The target is a low molecular weight protein-tyrosine-phosphatase from Bacillota.

Target sequence: MTKILFVCHGNICRSPMAEFVMKDLVKKAGLESEFLIESAATSTEEIGNPVYPPARRKLAEHGIDCAGKTARQLRNEDYERYDLLIGMDRANLRNMHRICGGDFDGKLHLLMEFTDRPGDVA

Starting binder: MRVFRSARRVRRRLSRHLRRLSPKTRRRVFKLLQIVAFYARIMEHGDDEAYEEEEEEFEELLEEAAQ

Every structure and every verdict on binding here is computed, and none comes from experiment.

## Mutant 1: R20G+A37G+Y39I

R20, in the binder's first helix, hydrogen-bonds to the backbone of target D83 and D105. In its second helix, A37 rests on target L111, and Y39 on target V21 and H62. All told, this mutant is predicted to bind more weakly than the start, which remains the running best.

The pose shifts: G20 loses contact, G37 only grazes the target, and I39 trades target H62 for L25. Losing arginine's hydrogen bonds is a plausible cost, though the swaps cannot be separated.

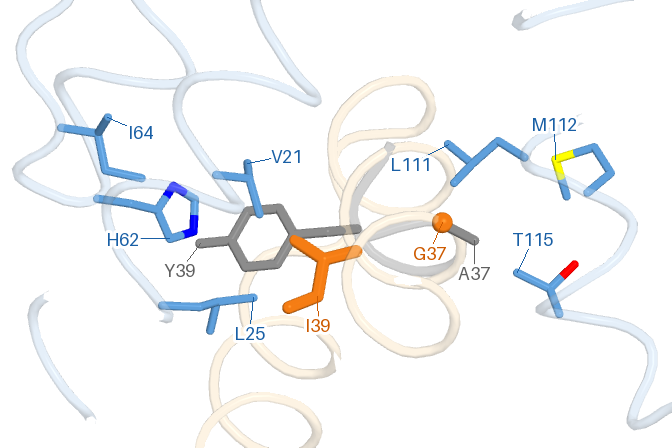
Y39I and A37G near target V21, L25, H62 and L111, with old side chains gray, new ones orange and target residues blue. Throughout, dashed lines are the polar contacts of just the one model drawn; a bond that most other predictions lack is treated as absent in the text.

## Mutant 2: R5H+L21H+E44D

Binder loop residues R5 and L21 only brush the target, while E44, in the second helix, lies against target A122. The predicted result is a far looser binder than the running best.

Both histidines stay peripheral, the shorter D44 loses its contact, and the binder shifts. These small contact changes do not explain so large a drop.

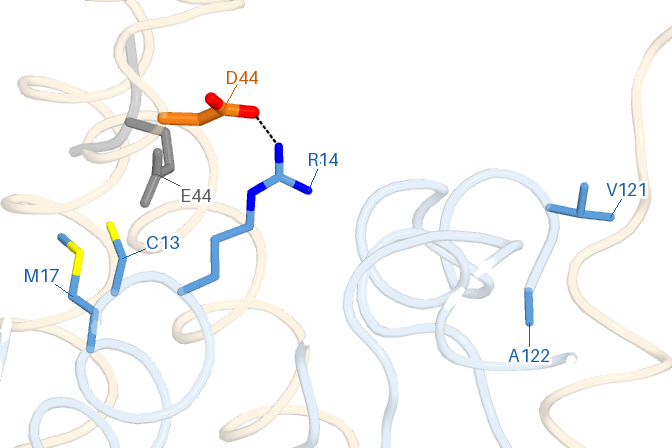
E44D near target R14, M17 and A122.

## Mutant 3: R2Q+R20L+V36K

Binder R2 has no steady partner, and R20 bonds to the target backbone. V36, midway along the second helix, sits among target F6, A18, M22 and L111. Evaluated computationally, these swaps hurt binding severely.

No reliable placement of the binder emerges. Burying a charged lysine among hydrophobic residues is the likeliest problem, and leucine also cannot replace R20's side-chain hydrogen bonds.

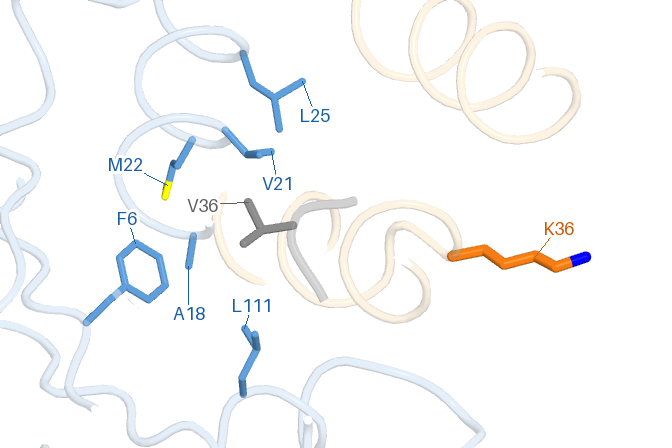
V36K laid onto the earlier design's pose, among target F6, A18, M22 and L111.

## Mutant 4: R2M+R13E+D48I

Binder R2 is free, and first-helix R13 hydrogen-bonds to the backbone of target E113. D48, in the third helix, forms a salt bridge with target K58, though it also lies near the like-charged E61. On this prediction, the swaps would make binding weaker.

M2 skims target A122, while E13 and I48 hold no steady contacts. The lost polar links probably outweigh any relief from repulsion by E61.

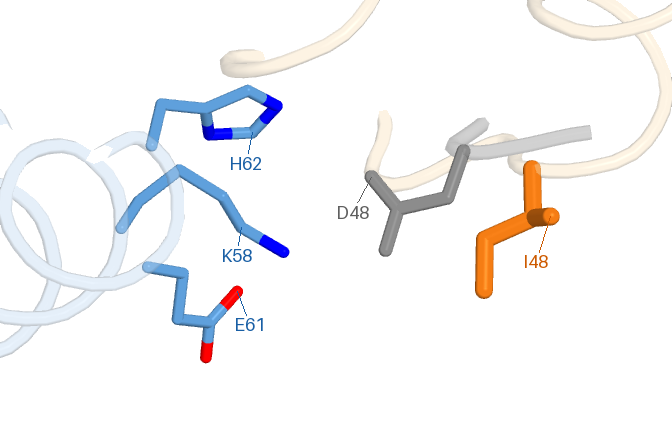
D48I near target K58, E61 and H62.

## Mutant 5: R20H+Y39L+L62F

Besides R20 with its backbone bonds and Y39 on target V21 and H62, this mutant changes third-helix L62, which covers target L25 and A29. With these swaps present, the binder's hold is expected to loosen.

In a shifted pose, H20 hardly reaches target D83, L39 meets target V21 and L25, and F62 leaves L25 for target L31. Histidine may be too short to do arginine's job.

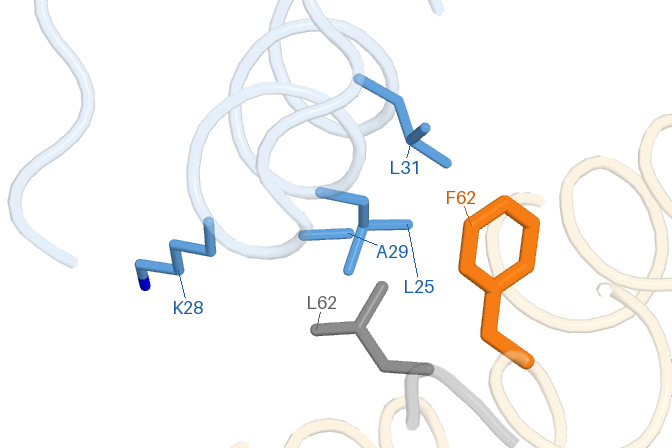
L62F near target L25, A29 and L31.

## Mutant 6: M1R+S6T+V36A

In the binder's opening loop, M1 touches target R117 and S6 makes a backbone hydrogen bond to target D116. V36 occupies its hydrophobic pocket. Altogether, this mutant is predicted to bind far more weakly.

The complex cannot be modelled with confidence. Alanine would leave the pocket underfilled, although the loop swaps may contribute.

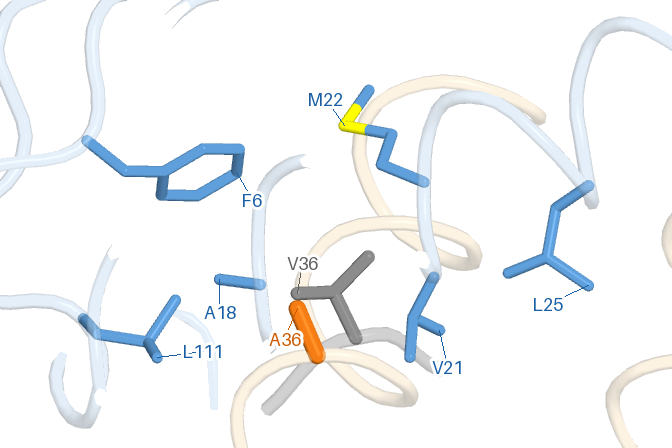
V36A among target F6, A18, M22 and L111.

## Mutant 7: R13L+R28F+V36M

Binder R13 bonds to target E113's backbone, and V36 fills the pocket. R28, early in the second helix, leans on target L31 and salt-bridges target E34. The computed outcome is a much looser binder.

Again the binder's position is uncertain. Methionine is hydrophobic but may be too long for valine's space, and neither arginine's replacement can keep its polar link.

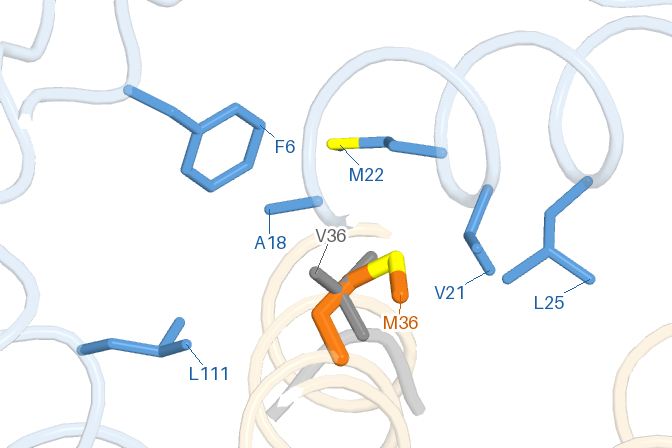
V36M among target F6, A18, M22 and L111.

## Mutant 8: M1R+Q34E+Y39I

Binder M1 touches target R117, second-helix Q34 grazes target F114, and Y39 contacts target V21 and H62. When binding is modelled, this combination hurts it.

The pose moves, R1 finds no partner, and I39 sits on target V21 and L25. E34 now packs against target F114 but brings its negative charge close to target D116, a possible source of repulsion.

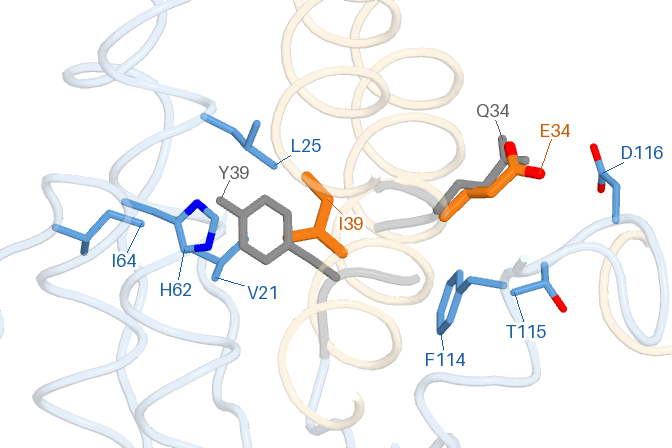
Y39I and Q34E near target V21, L25, F114 and D116.

## Mutant 9: H17R+L32E+H45Y

H17, in the binder's first helix, rests on target H109. In the second, L32 lies against target M22 and F35, while H45 has no lasting contact. By this prediction, the swaps would make binding much weaker.

No trustworthy pose is found. The main suspect is L32E, since pressing a carboxylate onto a nonpolar patch strips away its water without supplying a partner.

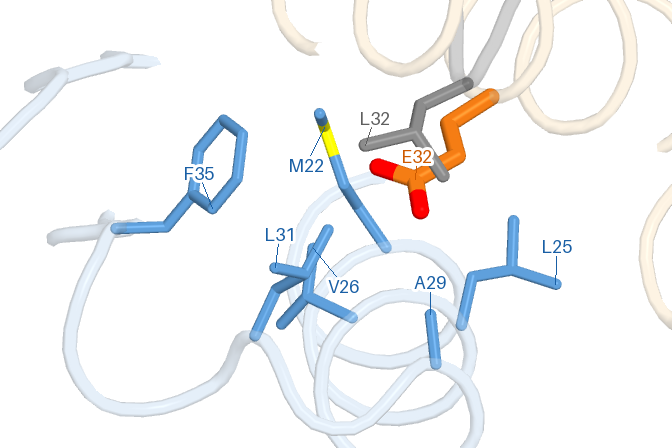
L32E near target M22, V26 and F35.

## Mutant 10: R20Y+L32F+I35V

Binder R20 bonds to target D83 and D105, L32 covers target M22 and F35, and its second-helix neighbour I35 touches target L25. Given these swaps, the predicted hold on the target loosens.

Y20 keeps the bond to D83 and meets target K107, but drops D105. V35 retains L25. F32 spreads onto target L25, V26, A29 and L31, while binder L62 loses A29. The ring may crowd its neighbours, so touching more residues need not mean fitting better.

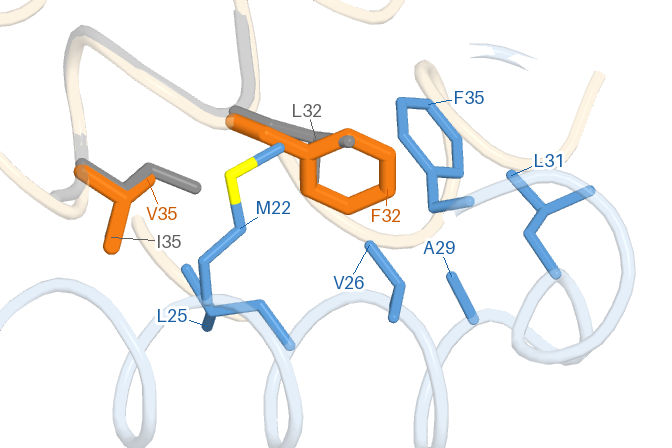
L32F and I35V near target M22, L25, A29 and F35.

## Mutant 11: R2F+V36A+A66K

Binder R2 is unengaged, V36 sits in the pocket, and A66, near the chain's end, touches target A29. Overall, the mutant is predicted to bind far more weakly.

F2 stays free and K66 keeps A29, but the pose shifts and A36 retains only target M22. With V36A now in two very different mutants that both fall sharply, an underfilled pocket is the likely cause.

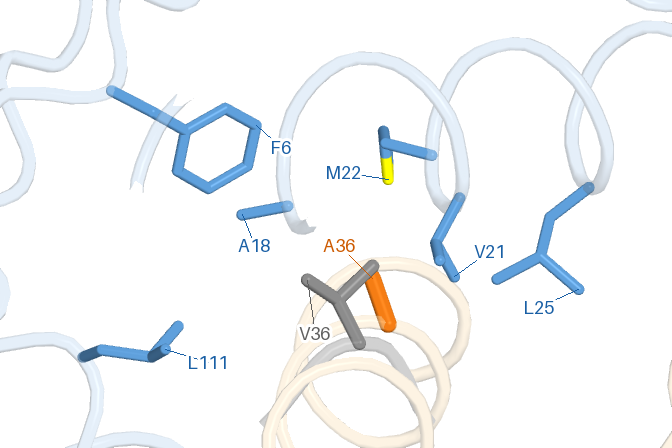
V36A beside target M22, with F6, A18 and L111 also drawn.

## Mutant 12: A7Q+Y39I+E44L

A7, in the binder's opening loop, has no steady contact. Y39 touches target V21 and H62, and E44 touches target A122. The prediction is a tighter binder, and this mutant becomes the running best.

Q7 stays free, I39 keeps V21, and L44 now packs against target R14 and M17. Leucine probably suits the methionine and the nonpolar stem of the arginine. Y39I also appeared in two weaker mutants, which points toward E44L without isolating it.

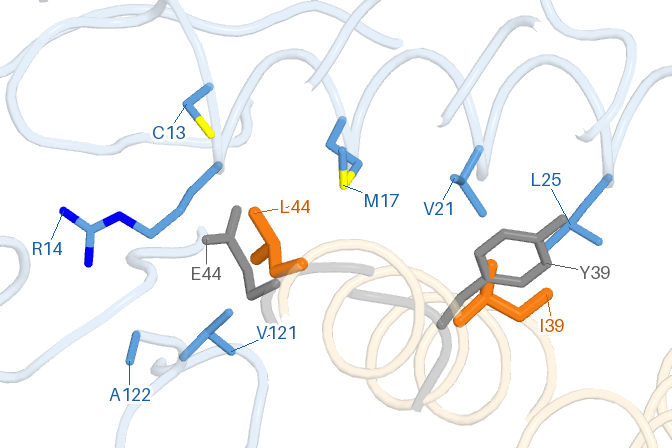
E44L and Y39I near target R14, M17 and V21.

## Mutant 13: L21F+A37G+A65V

In the new running best, binder loop residue L21 has no steady partner, A37 rests on target L111, and third-helix A65 brushes target L31. Evaluated in the model, these swaps help binding, and all are carried into the running best.

F21 reaches target D83, G37 and V65 make only glancing contacts, and binder L32 gains target V26. The ring's added packing may help, or glycine may let the helix settle closer. A37G was also in a weaker mutant, so its own effect is unclear.

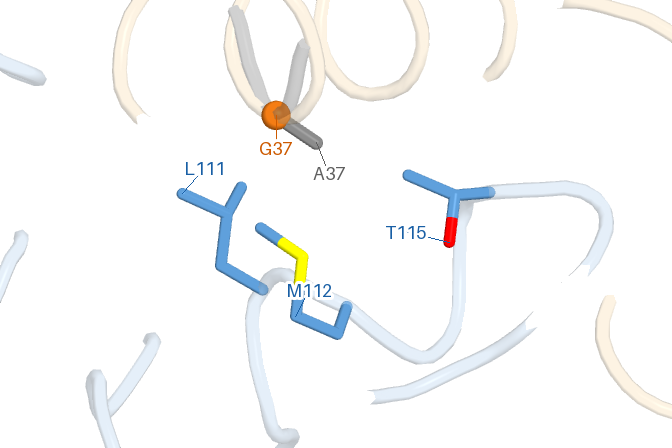
A37G near target L111, M112 and T115.

## Mutant 14: R41N+M43L+Y51T

In the binder's second helix, R41 lies on target M112, and M43 spans target M17, V21, K58 and H62. Third-helix Y51 also touches H62. On this prediction, binding would be weaker than in the running best.

N41 leaves M112, L43 keeps only M17, and T51 loses contact. Binder D48's salt bridge to K58 also disappears. The shorter side chains probably cannot reach across this end of the site.

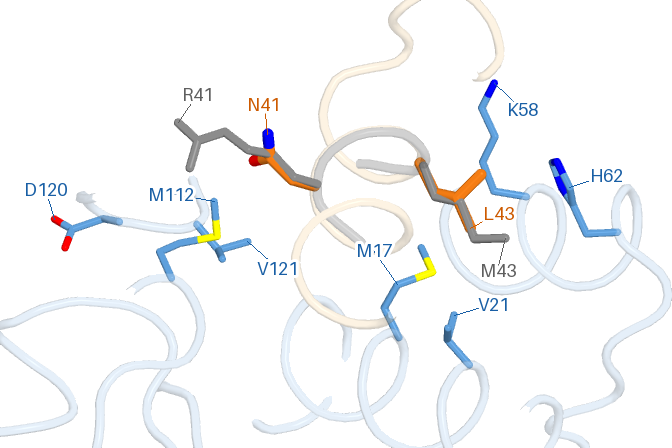
M43L and R41N near target M17, K58, H62 and M112.

## Mutant 15: L14F+F38M+R41V

Binder L14, in the first helix, contacts target H109 and F114. In the second, F38 touches target T115 and R41 touches target M112. With these swaps in place, the hold is expected to stay about the same, and the running best is kept.

F14 keeps F114, M38 only skims T115, and V41 still meets M112. This suggests that position 41 contributes nonpolar packing more than charge.

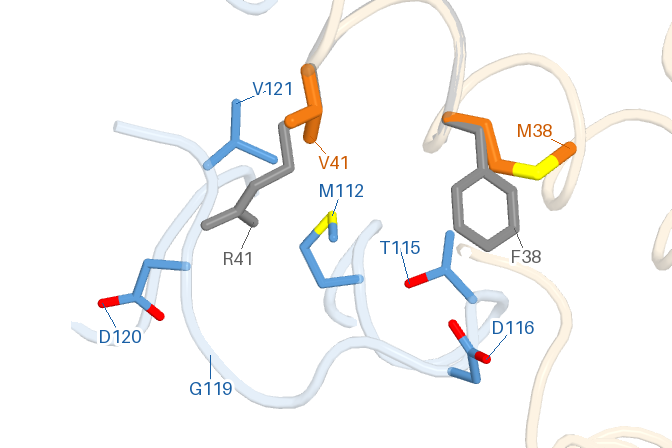
R41V and F38M near target M112 and T115.

## Mutant 16: L14S+F30A+L32I

Binder L14 and second-helix F30 both lie against target F114, with L14 also on target H109. L32 covers target M22, V26 and F35. All told, this mutant is predicted to bind more weakly than the running best.

I32 preserves leucine's contacts, but S14 and A30 are left with faint ones. Uncovering F114 is the likely cost, which fits the tolerance for a bulky phenylalanine at position 14.

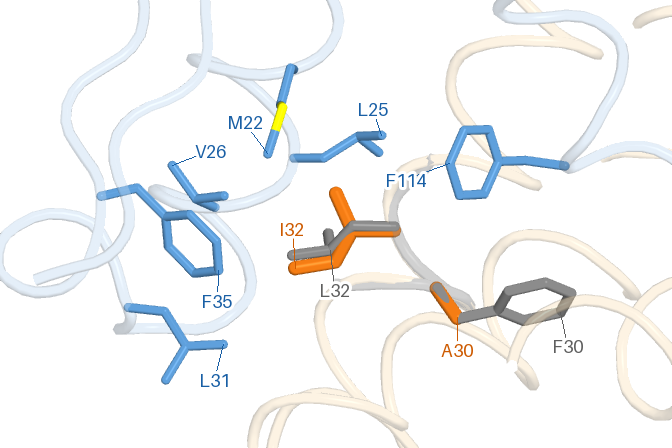
L32I and F30A near target M22, V26, F35 and F114.

## Mutant 17: L33F+Q34M+A40M

All three sites lie in the binder's second helix. L33 nestles among target F6, M22, I86 and F114, Q34 packs on F114 and hydrogen-bonds to its backbone, and A40 grazes target M17. The computed outcome is a looser binder than the running best.

F33 adds target I4 and L84, and M40 reaches target R14, M17 and A18, but M34 loses the hydrogen bond. That loss, or overfilling by the larger side chains, may outweigh the extra packing.

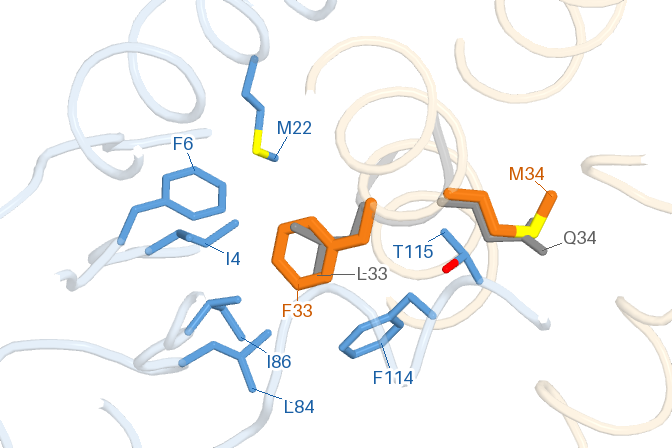
L33F and Q34M near target F6, M22, I86 and F114.

## What the target wants

The overall best is mutant 13, which carries A7Q+L21F+A37G+Y39I+E44L+A65V and is predicted to bind far better than the start, with a confidently modelled interface.

Final binder: MRVFRSQRRVRRRLSRHLRRFSPKTRRRVFKLLQIVGFIARIMLHGDDEAYEEEEEEFEELLEEVAQ

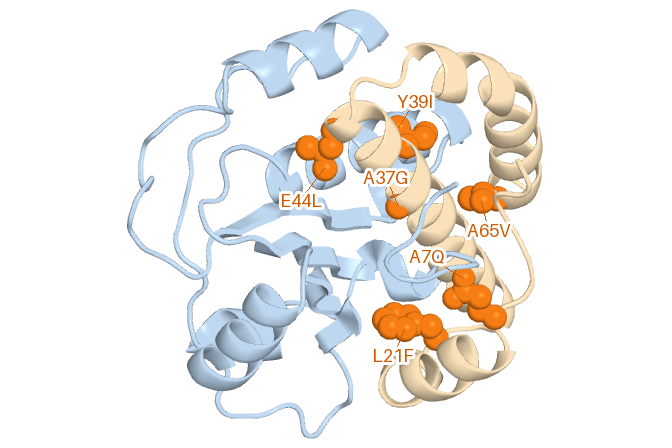
The final complex, with the target pale blue, the binder pale orange and side chains that differ from the start as orange spheres.

The predictions favor a closely fitted hydrophobic face on the binder's second helix. Valine at 36 appears most critical, since every mutant with a smaller, longer or charged residue there falls sharply. Beside it, they favor leucines at 32 and 33 against target M22, F35 and F6, a flexible methionine at 43, and leucine at 44 against target R14 and M17. Bulky nonpolar residues at 14 and 30 cover target F114, and phenylalanine at 21 adds packing on target D83.

Around that core, the favored design keeps polar links: binder R20 to target D83, binder R28 to target E34, binder Q34 to the backbone of target F114, and binder D48 to target K58. Positions 38 and 41 seem more forgiving, provided nonpolar contact remains.

Because the swaps came in groups, each assignment is an inference. Together, the predictions argue against burying charge at 32 or 36, placing an acid near target D116, shrinking the residues that cover the core, and enlarging well-fitted side chains merely to add contacts.